# Designing an antibody Fv against a peptidyl-prolyl cis-trans isomerase

The target is a eukaryotic peptidyl-prolyl cis-trans isomerase, an enzyme that interconverts the two forms of the peptide bond before proline.

Target sequence: MSQVRASHLLIKHRGSRRPASRLSDNITRSKEEAIEILLGLRAKIVAGEARFEDLSVQYSDCSSGSRGGDLGPFGRGMMQKPFEDATYALQVGELSGVVDTDSGVHVILRTA

Starting Fv: VH: QVQLQQSGADLVRPGASVKLSCTASGFTFTEHFMHWVKQRPEQGLEWIGRILPKYGFLKYAPKFQDKATLTADTSSNTAYLQLSSLTSEDTAVYYCGRIFGIGSWGQGTTLTVSS VL: DIVMTQSQKLMSTSVGDRVSITCKASQIVGILLAWYQQKPGQSPKPLIYLVNFRNTGVPDRFTGSGSGTDFTLTINNVQSDDLADYFCLQSRNNRSTFGAGTKLELK

Predicted starting complex, target first:
Amino acid sequence: MSQVRASHLLIKHRGSRRPASRLSDNITRSKEEAIEILLGLRAKIVAGEARFEDLSVQYSDCSSGSRGGDLGPFGRGMMQKPFEDATYALQVGELSGVVDTDSGVHVILRTA
Amino acid sequence: QVQLQQSGADLVRPGASVKLSCTASGFTFTEHFMHWVKQRPEQGLEWIGRILPKYGFLKYAPKFQDKATLTADTSSNTAYLQLSSLTSEDTAVYYCGRIFGIGSWGQGTTLTVSS
Amino acid sequence: DIVMTQSQKLMSTSVGDRVSITCKASQIVGILLAWYQQKPGQSPKPLIYLVNFRNTGVPDRFTGSGSGTDFTLTINNVQSDDLADYFCLQSRNNRSTFGAGTKLELK
């Protein structure tokens, strides 16, 4: 497969590889709490009541959040395996379920 | 649309056990937390616990740890609340629900514990 | 566990008023904070989740706000249909706790 392009919204937790972000110096929430937060945000996007990009700016624990979650194009071998596999399984425009990686929990939007 | 259909009203004797059901449709059952709540007249709402079927994550409020058992059957999209050693204090309406996100609660199951 | 205190058990209001219902946590909580409406004989109705997100179909006169330990549900332009019990709920540390409720009634 060729390259894909995706955006993501990351919620970190205390078990994340680096439990800090531009939003918090010390992330103490549990993984289960992070999942429930992420599902609430996902529900708002699915309902068409908030834009993925806007929620990424506001809530994402990744630096890409300031760019609406955009990661740009990437190929296989570039991202953590669970993230890569989930992204390649999406159709363009499709939103993933909860994806769990060492960074935290994600929702992924495939944009190309 | 999200729907949660609960089992019908039940009348049971003290000391017995009961298993209440909550059948989900309109969403991916295994991917979402299912919460259980107790309400007695004049007592407000008490959170019992919740389960996330995909990961088997299970948590109870301390007062329900020895009273309640939460399970889920992913083949039938059904969550269960089992209550043991029933007393009159267990007489209440019991709700299942999704609390955070596009929320829906079941219609409630009235449990009456009486001799 | 985190105690959620709704200091006003009963609030009297008039149609058209603005009402603020408060909920205070015994310790700092995260953003898993929700508000529910309940009328007699009915299931609780979800209003607000994640502090300030309205559930689908909830009128925009309902707004949620707050952070840390202090949270508020504001009802602008109260309607007679808004007369109900209101509960907050939080889920910090994987355990949820409800406030005891605030009943909103007409003067």
């Amino acid at each position: 497969m060729s390259q894909v392009r995706a955006s993501h919204l990351l919620i970190k937790h205390r078990g994340s590889r680096r439990p800090a972000s531009r939003l918090s110096d010390n992330i103490t929430r549990s993984k289960e709490e992070a999942i429930e937060i992420l599902l609430g945000l996902r529900a708002k996007i699915v309902a068409g009541e908030a834009r993925f990009e806007d929620l990424s700016v506001q809530y994402s624990d990744c630096s890409s959040g300031s760019r609406g979650g955009d990661l740009g194009p990437f190929g296989r071998g570039m991202m953590q395996k669970p993230f890569e596999d989930a992204t390649y399984a999406l159709q363009v425009g499709e939103l993933s379920g909860v994806v769990d990686t060492d960074s935290g929990v994600h929702v992924i939007l495939r944009t190309a | 649309q999200v729907q949660l259909q609960q089992s019908g009203a039940d009348l049971v004797r003290p000391g017995a056990s009961v298993k209440l059901s909550c059948t989900a449709s309109g969403f991916t059952f295994t991917e979402h937390f299912m919460h259980w709540v107790k309400q007695r007249p004049e007592q407000g709402l008490e959170w019992i616990g919740r389960i996330l079927p995909k990961y088997g994550f299970l948590k109870y409020a301390p007062k329900f740890q020895d009273k309640a058992t939460l399970t889920a059957d992913t083949s039938s999209n059904t969550a269960y609340l089992q209550l043991s050693s029933l007393t009159s204090e267990d007489t209440a309406v019991y709700y299942c629900g999704r609390i955070f996100g596009i929320g829906s609660w079941g219609q409630g199951t009235t449990l009456t514990v009486s001799s | 566990d985190i105690v959620m205190t709704q200091s006003q058990k009963l609030m009297s209001t008039s149609v058209g008023d603005r009402v603020s219902i408060t909920c205070k946590a015994s310790q700092i909580v995260g953003i898993l904070l929700a508000w529910y409406q309940q009328k007699p004989g009915q299931s609780p109705k979800p209003l607000i989740y994640l502090v300030n997100f309205r559930n689908t179909g909830v009128p925009d006169r309902f707004t949620g706000s707050g952070s840390g330990t202090d949270f508020t549900l504001t009802i602008n332009n109260v309607q007679s249909d808004d007369l109900a019990d209101y509960f907050c709920l939080q889920s910090r540390n994987n355990r949820s706790t409800f406030g005891a409720g605030t009943k909103l009634e007409l003067k």

The site centres on a helix running from acidic E32, E33 and E36, past nonpolar I35, I37, G40 and L41, to K44. Around it lie T28, E49, Y59 and V98.

All structures and outcomes here are computed, and nothing has been measured. Binder residues carry the label VH or VL, and unlabelled residues belong to the target. Numbering is sequential along each chain, without an antibody scheme. The baseline is the best design so far, initially the starting Fv.

## Candidate 1

What does VH H32W/F33N do, given that VH H32 rests on L39 and VH F33 on E32, I35 and E36?

Result: The pair is predicted to be very harmful, leaving no reliable pose. Crowding by tryptophan or loss of the phenyl ring could be responsible.

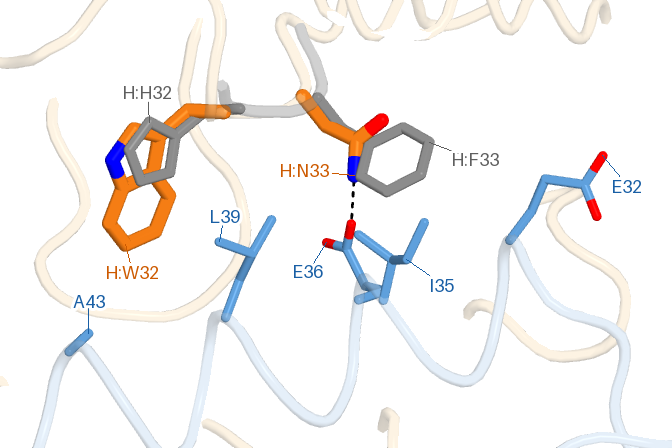
VH H32W/F33N near E32, I35, E36 and L39, with old side chains gray, new ones orange and target residues blue. Throughout, dashed lines are the polar contacts of just the one model drawn; the discussion ignores those that don't recur across predictions.

## Candidate 2

VH Y55 grazes I35 and V98, while VL N94 hydrogen-bonds to S30 and touches E32. How does VH Y55F with VL N94G fare?

Result: This combination is predicted to be helpful and becomes the baseline. VH F55 settles against I35 and V98, while VL G94 only brushes E32. VH K54 gains a hydrogen bond to the V98 backbone, and VH K59 a salt bridge to E32. Dropping the hydroxyl may suit the nonpolar patch, though either substitution could supply the gain.

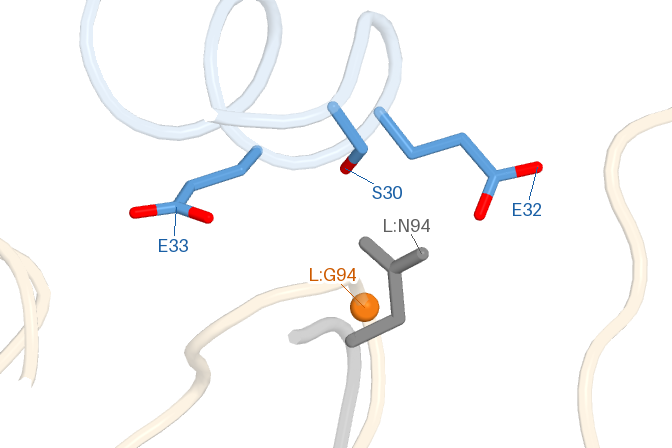
VL N94G beside S30, E32 and E33.

## Candidate 3

VL I31 contacts I37 and Y59. VL Y49 lies against G40 and K44, hydrogen-bonding to the G40 backbone. What follows from VL I31F/Y49W?

Result: The larger side chains are predicted to be very harmful. VL F31 loses I37, and VL W49 reaches L41 but lacks the hydrogen bond. VH also loses contacts with V98, suggesting that the bulk shifts the whole Fv.

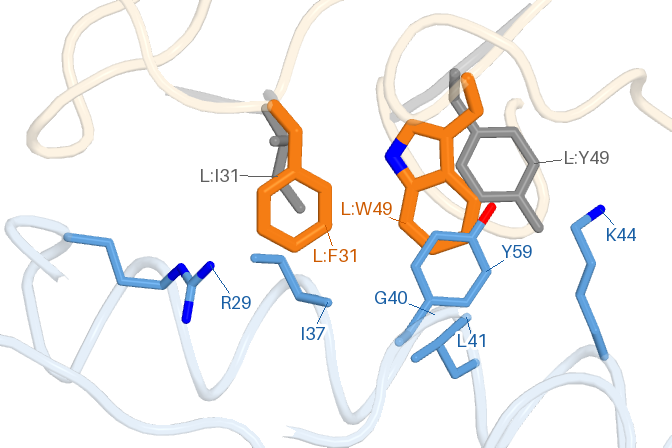
VL I31F/Y49W near I37, G40, L41, K44 and Y59, with the old binder laid onto the new pose.

## Candidate 4

VH F55 covers I35 and V98, and VL R92 hydrogen-bonds to T28. What about VH F55L with VL R92Y?

Result: This candidate is predicted to be very harmful and has no dependable pose. Leucine may cover the patch poorly, and tyrosine removes a positive charge near acidic residues.

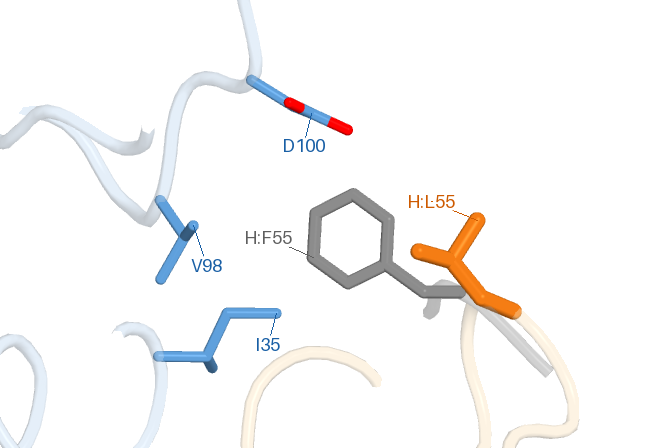
VH F55L beside I35, V98 and D100.

## Candidate 5

How does VH F55E with VL F53W compare, when the original rings contact I35 and V98, and L41, K44 and Y59, respectively?

Result: Together they are predicted to be severely harmful, with no trustworthy pose. A carboxylate is probably ill suited to nonpolar I35 and V98, and tryptophan may be too large.

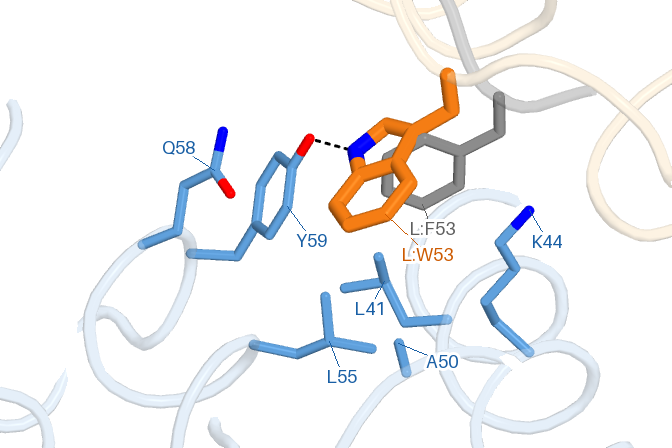
VL F53W among L41, K44, L55 and Y59.

## Candidate 6

VH F33 sits on E32, I35 and E36, and VH R50 forms a salt bridge with E32. What does VH F33E/R50K change?

Result: The exchange is predicted to be harmless but brings no gain, so the baseline stays. VH E33 puts a like charge near E36, and VH H35 loses its hydrogen bond there. VH K50 now bridges to E36, perhaps offsetting the repulsion.

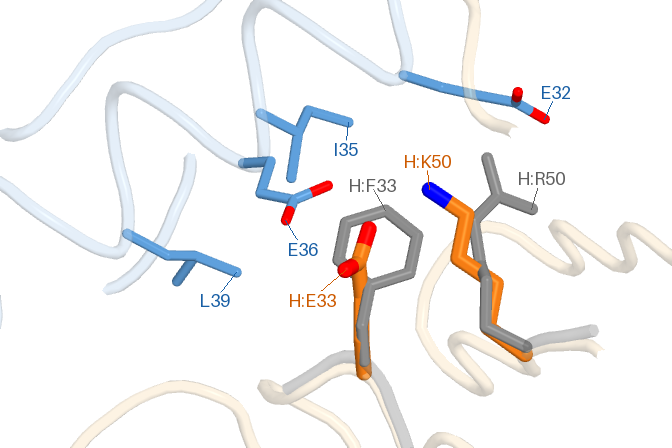
VH F33E/R50K near E32, I35, E36 and L39.

## Candidate 7

VH F100 leans on E36, and VH G101 skims G40 and A43. What is the effect of VH F100D/G101K?

Result: It is predicted to be very harmful. VH K101 forms a salt bridge with E49, but VH D100 leaves E36, and the hydrogen bonds from VL R54 to K44 and VL T56 to E49 disappear. The new bridge apparently cannot repay those losses.

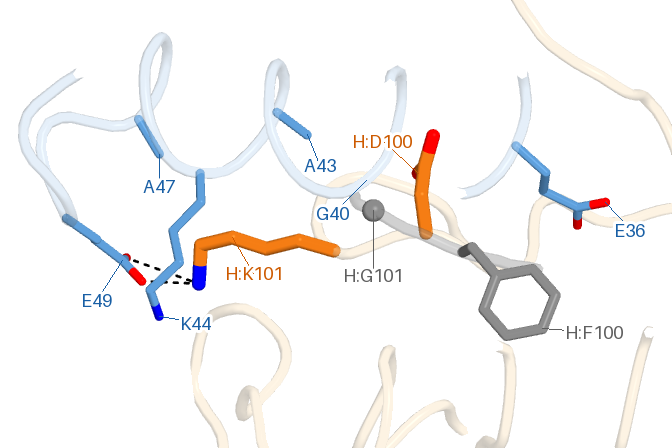
VH F100D/G101K near E36, G40, A43, K44 and E49.

## Candidate 8

VH F57 touches K31, E32 and I35, while VL F53 meets L41, K44 and Y59. How does VH F57Y with VL F53L perform?

Result: Both together are predicted to be harmless, and the baseline is unchanged. VH Y57 keeps E32 and I35, and VL L53 keeps only K44. A smaller nonpolar side chain seems adequate at VL 53.

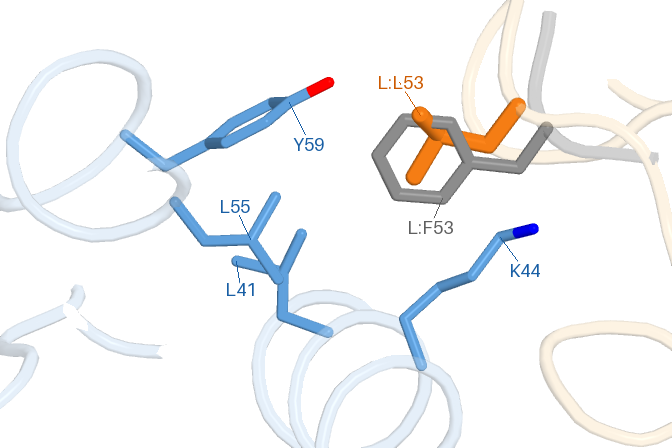
VL F53L beside L41, K44, L55 and Y59.

## Candidate 9

VL F53 lies on L41, K44 and Y59, and the VL N93 backbone hydrogen-bonds to E33. What happens with VL F53Q/N93D?

Result: This pairing is predicted to be very harmful, and no convincing pose emerges. Aspartate may repel E33, while glutamine offers L41 little nonpolar surface.

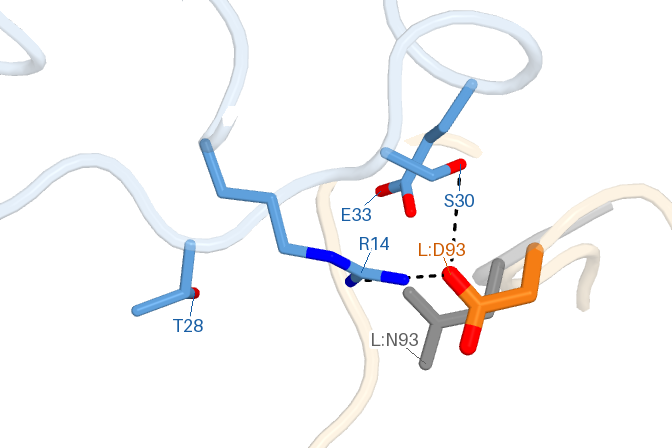
VL N93D near R14, T28, S30 and E33.

## Candidate 10

VH K54 and VL Y49 hydrogen-bond to the backbones of V98 and G40, respectively. What comes of VH K54F with VL Y49K?

Result: The outcome is predicted to be strongly harmful, without a reliable pose. Phenylalanine has no side-chain donor for V98, and the new lysine may repel K44.

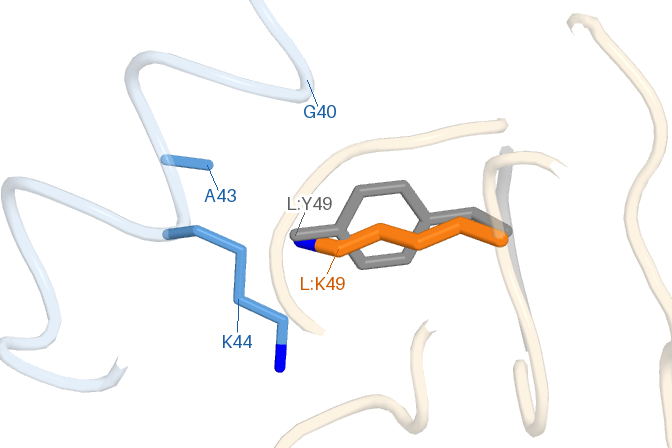
VL Y49K near G40, A43 and K44, with the variant laid onto the earlier design's pose.

## Candidate 11

VH K59 forms a salt bridge with E32, and VL T56 hydrogen-bonds to E49. How does VH K59H with VL T56R compare?

Result: These substitutions are predicted to be harmless, leaving the baseline in place. VH H59 makes no lasting contact, VL R56 only grazes A47 and E49, and VH R50 switches from E32 to E36. The lost bonds may be dispensable, or that switch may compensate.

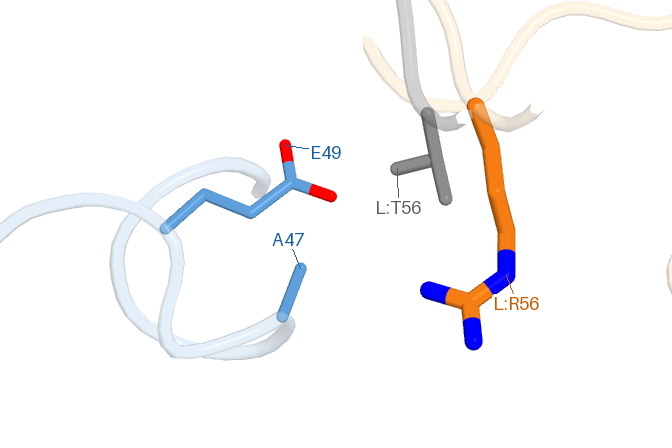
VL T56R beside A47 and E49.

## Candidate 12

VL Y49 covers G40 and K44, next to VL F53 on L41, K44 and Y59. What does VL Y49A/F53Y do?

Result: It is predicted to be very harmful, and the pose becomes uncertain. Alanine probably leaves a gap over G40, though the added hydroxyl at VL 53 could also matter.

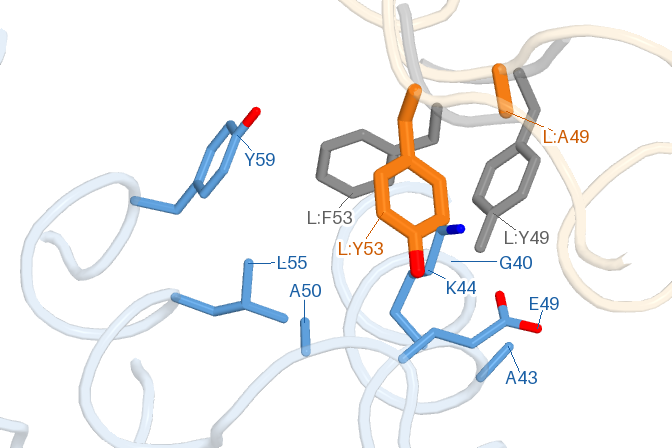
VL Y49A/F53Y near G40, K44, L55 and Y59, with the variant laid onto the earlier design's pose.

## Candidate 13

With VH F100 on E36 and VL F53 on L41, K44 and Y59, what follows from VH F100G with VL F53L?

Result: The smaller residues are predicted to be harmful. VH G100 has no stable contact, VL L53 touches only lightly, and VH I102 loses A43. Because VL F53L is tolerated in candidate 8, the missing VH ring is the likelier cause.

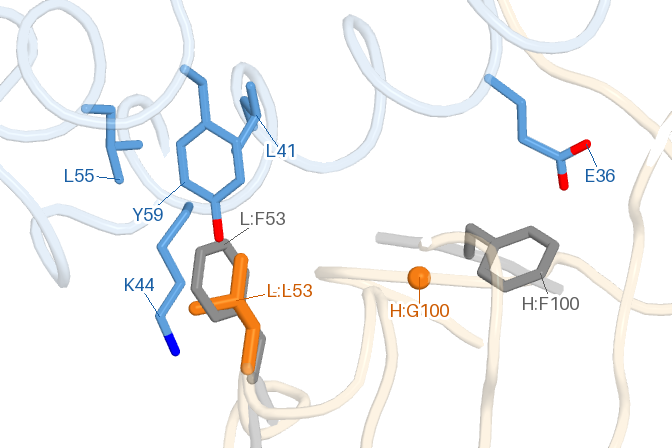
VH F100G and VL F53L with E36, L41, K44 and Y59.

## Candidate 14

VL G30 has no regular target contact, and VL N93 bonds to E33 through its backbone. What about VL G30K/N93T?

Result: The pair is predicted to be harmless and is not carried forward. VL K30 gains a hydrogen bond to T28, while VL T93 just brushes E33 and VH H35 loses its bond to E36. Gains and losses may cancel.

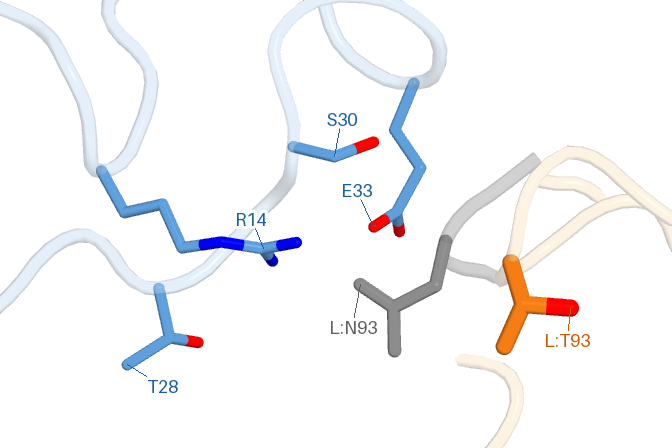
VL N93T near R14, T28, S30 and E33.

## Candidate 15

VH F33 contacts E32, I35 and E36, and VL L32 contacts E33, E36 and I37. How does VH F33W with VL L32Y fare?

Result: Enlarging both is predicted to be severely harmful, with no credible pose. They flank E36, where there may be little spare room.

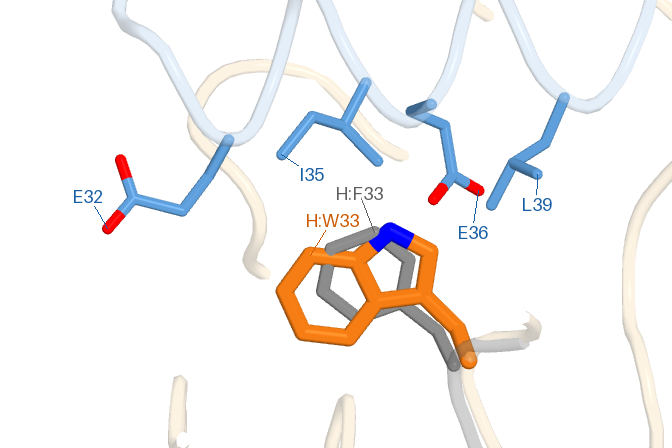
VH F33W beside E32, I35, E36 and L39.

## Candidate 16

VH F55 rests on I35 and V98, and VH F100 on E36. What is the effect of VH F55I/F100H?

Result: This change is predicted to be harmful. VH H100 still meets E36, but VH I55 loses steady contact and VH K54 loses its bond to V98. That points tentatively to VH 55, where isoleucine may lack the reach.

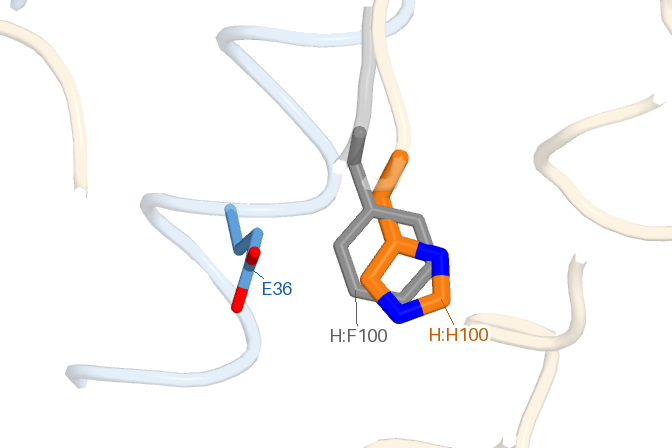
VH F100H beside E36.

## Candidate 17

VH R50 bridges to E32, while VL Y49 covers G40 and K44 and hydrogen-bonds to the G40 backbone. What does VH R50K with VL Y49F do?

Result: The combination is predicted to be helpful and becomes the baseline. VH K50 bridges to E36, as in candidate 6. VL F49 stays on G40 and K44 without the hydrogen bond, suggesting that the ring's fit matters more than its hydroxyl. Neither substitution is tested alone, so the credit cannot be divided.

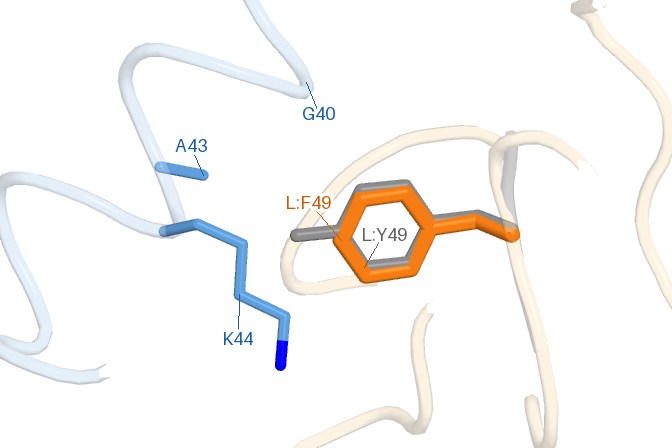
VL Y49F beside G40, A43 and K44.

## What the target wants

The best design is candidate 17, carrying VH R50K/Y55F and VL Y49F/N94G. It has a confidently modelled interface and is predicted to improve on the start.

Final Fv: VH: QVQLQQSGADLVRPGASVKLSCTASGFTFTEHFMHWVKQRPEQGLEWIGKILPKFGFLKYAPKFQDKATLTADTSSNTAYLQLSSLTSEDTAVYYCGRIFGIGSWGQGTTLTVSS VL: DIVMTQSQKLMSTSVGDRVSITCKASQIVGILLAWYQQKPGQSPKPLIFLVNFRNTGVPDRFTGSGSGTDFTLTINNVQSDDLADYFCLQSRNGRSTFGAGTKLELK

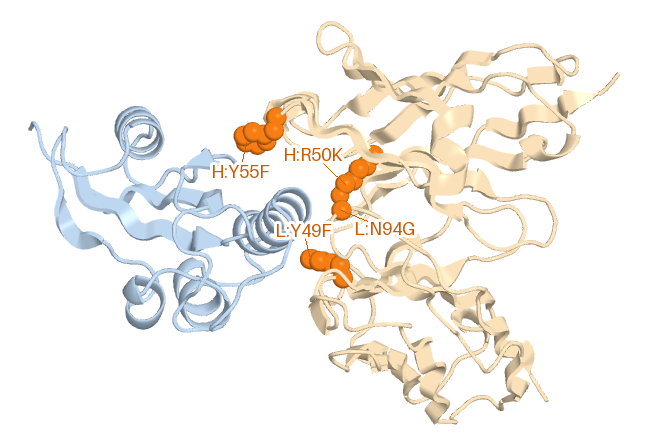
The final complex, with the target pale blue, the binder pale orange and side chains that differ from the start as orange spheres.

Since all substitutions come in pairs, preferences at single positions are inferences. The predictions favor phenylalanine at VH 55 over I35 and V98, and at VL 49 over G40 and K44. They also favor keeping a ring at VH 100 against E36, and a nonpolar phenylalanine or leucine at VL 53.

The acidic end of the helix appears to suit positive and hydrogen-bonding partners: VH K50 and VH H35 at E36, and VL R92 near E33 and T28. VH K54 anchors the V98 backbone, while VH 59 and VL 56 seem more forgiving.

The predictions argue against extra bulk at VH 32 and 33 or VL 31, 32 and 49, against removing the rings at VH 55, VH 100 and VL 49, and against aspartate at VH 100 or VL 93.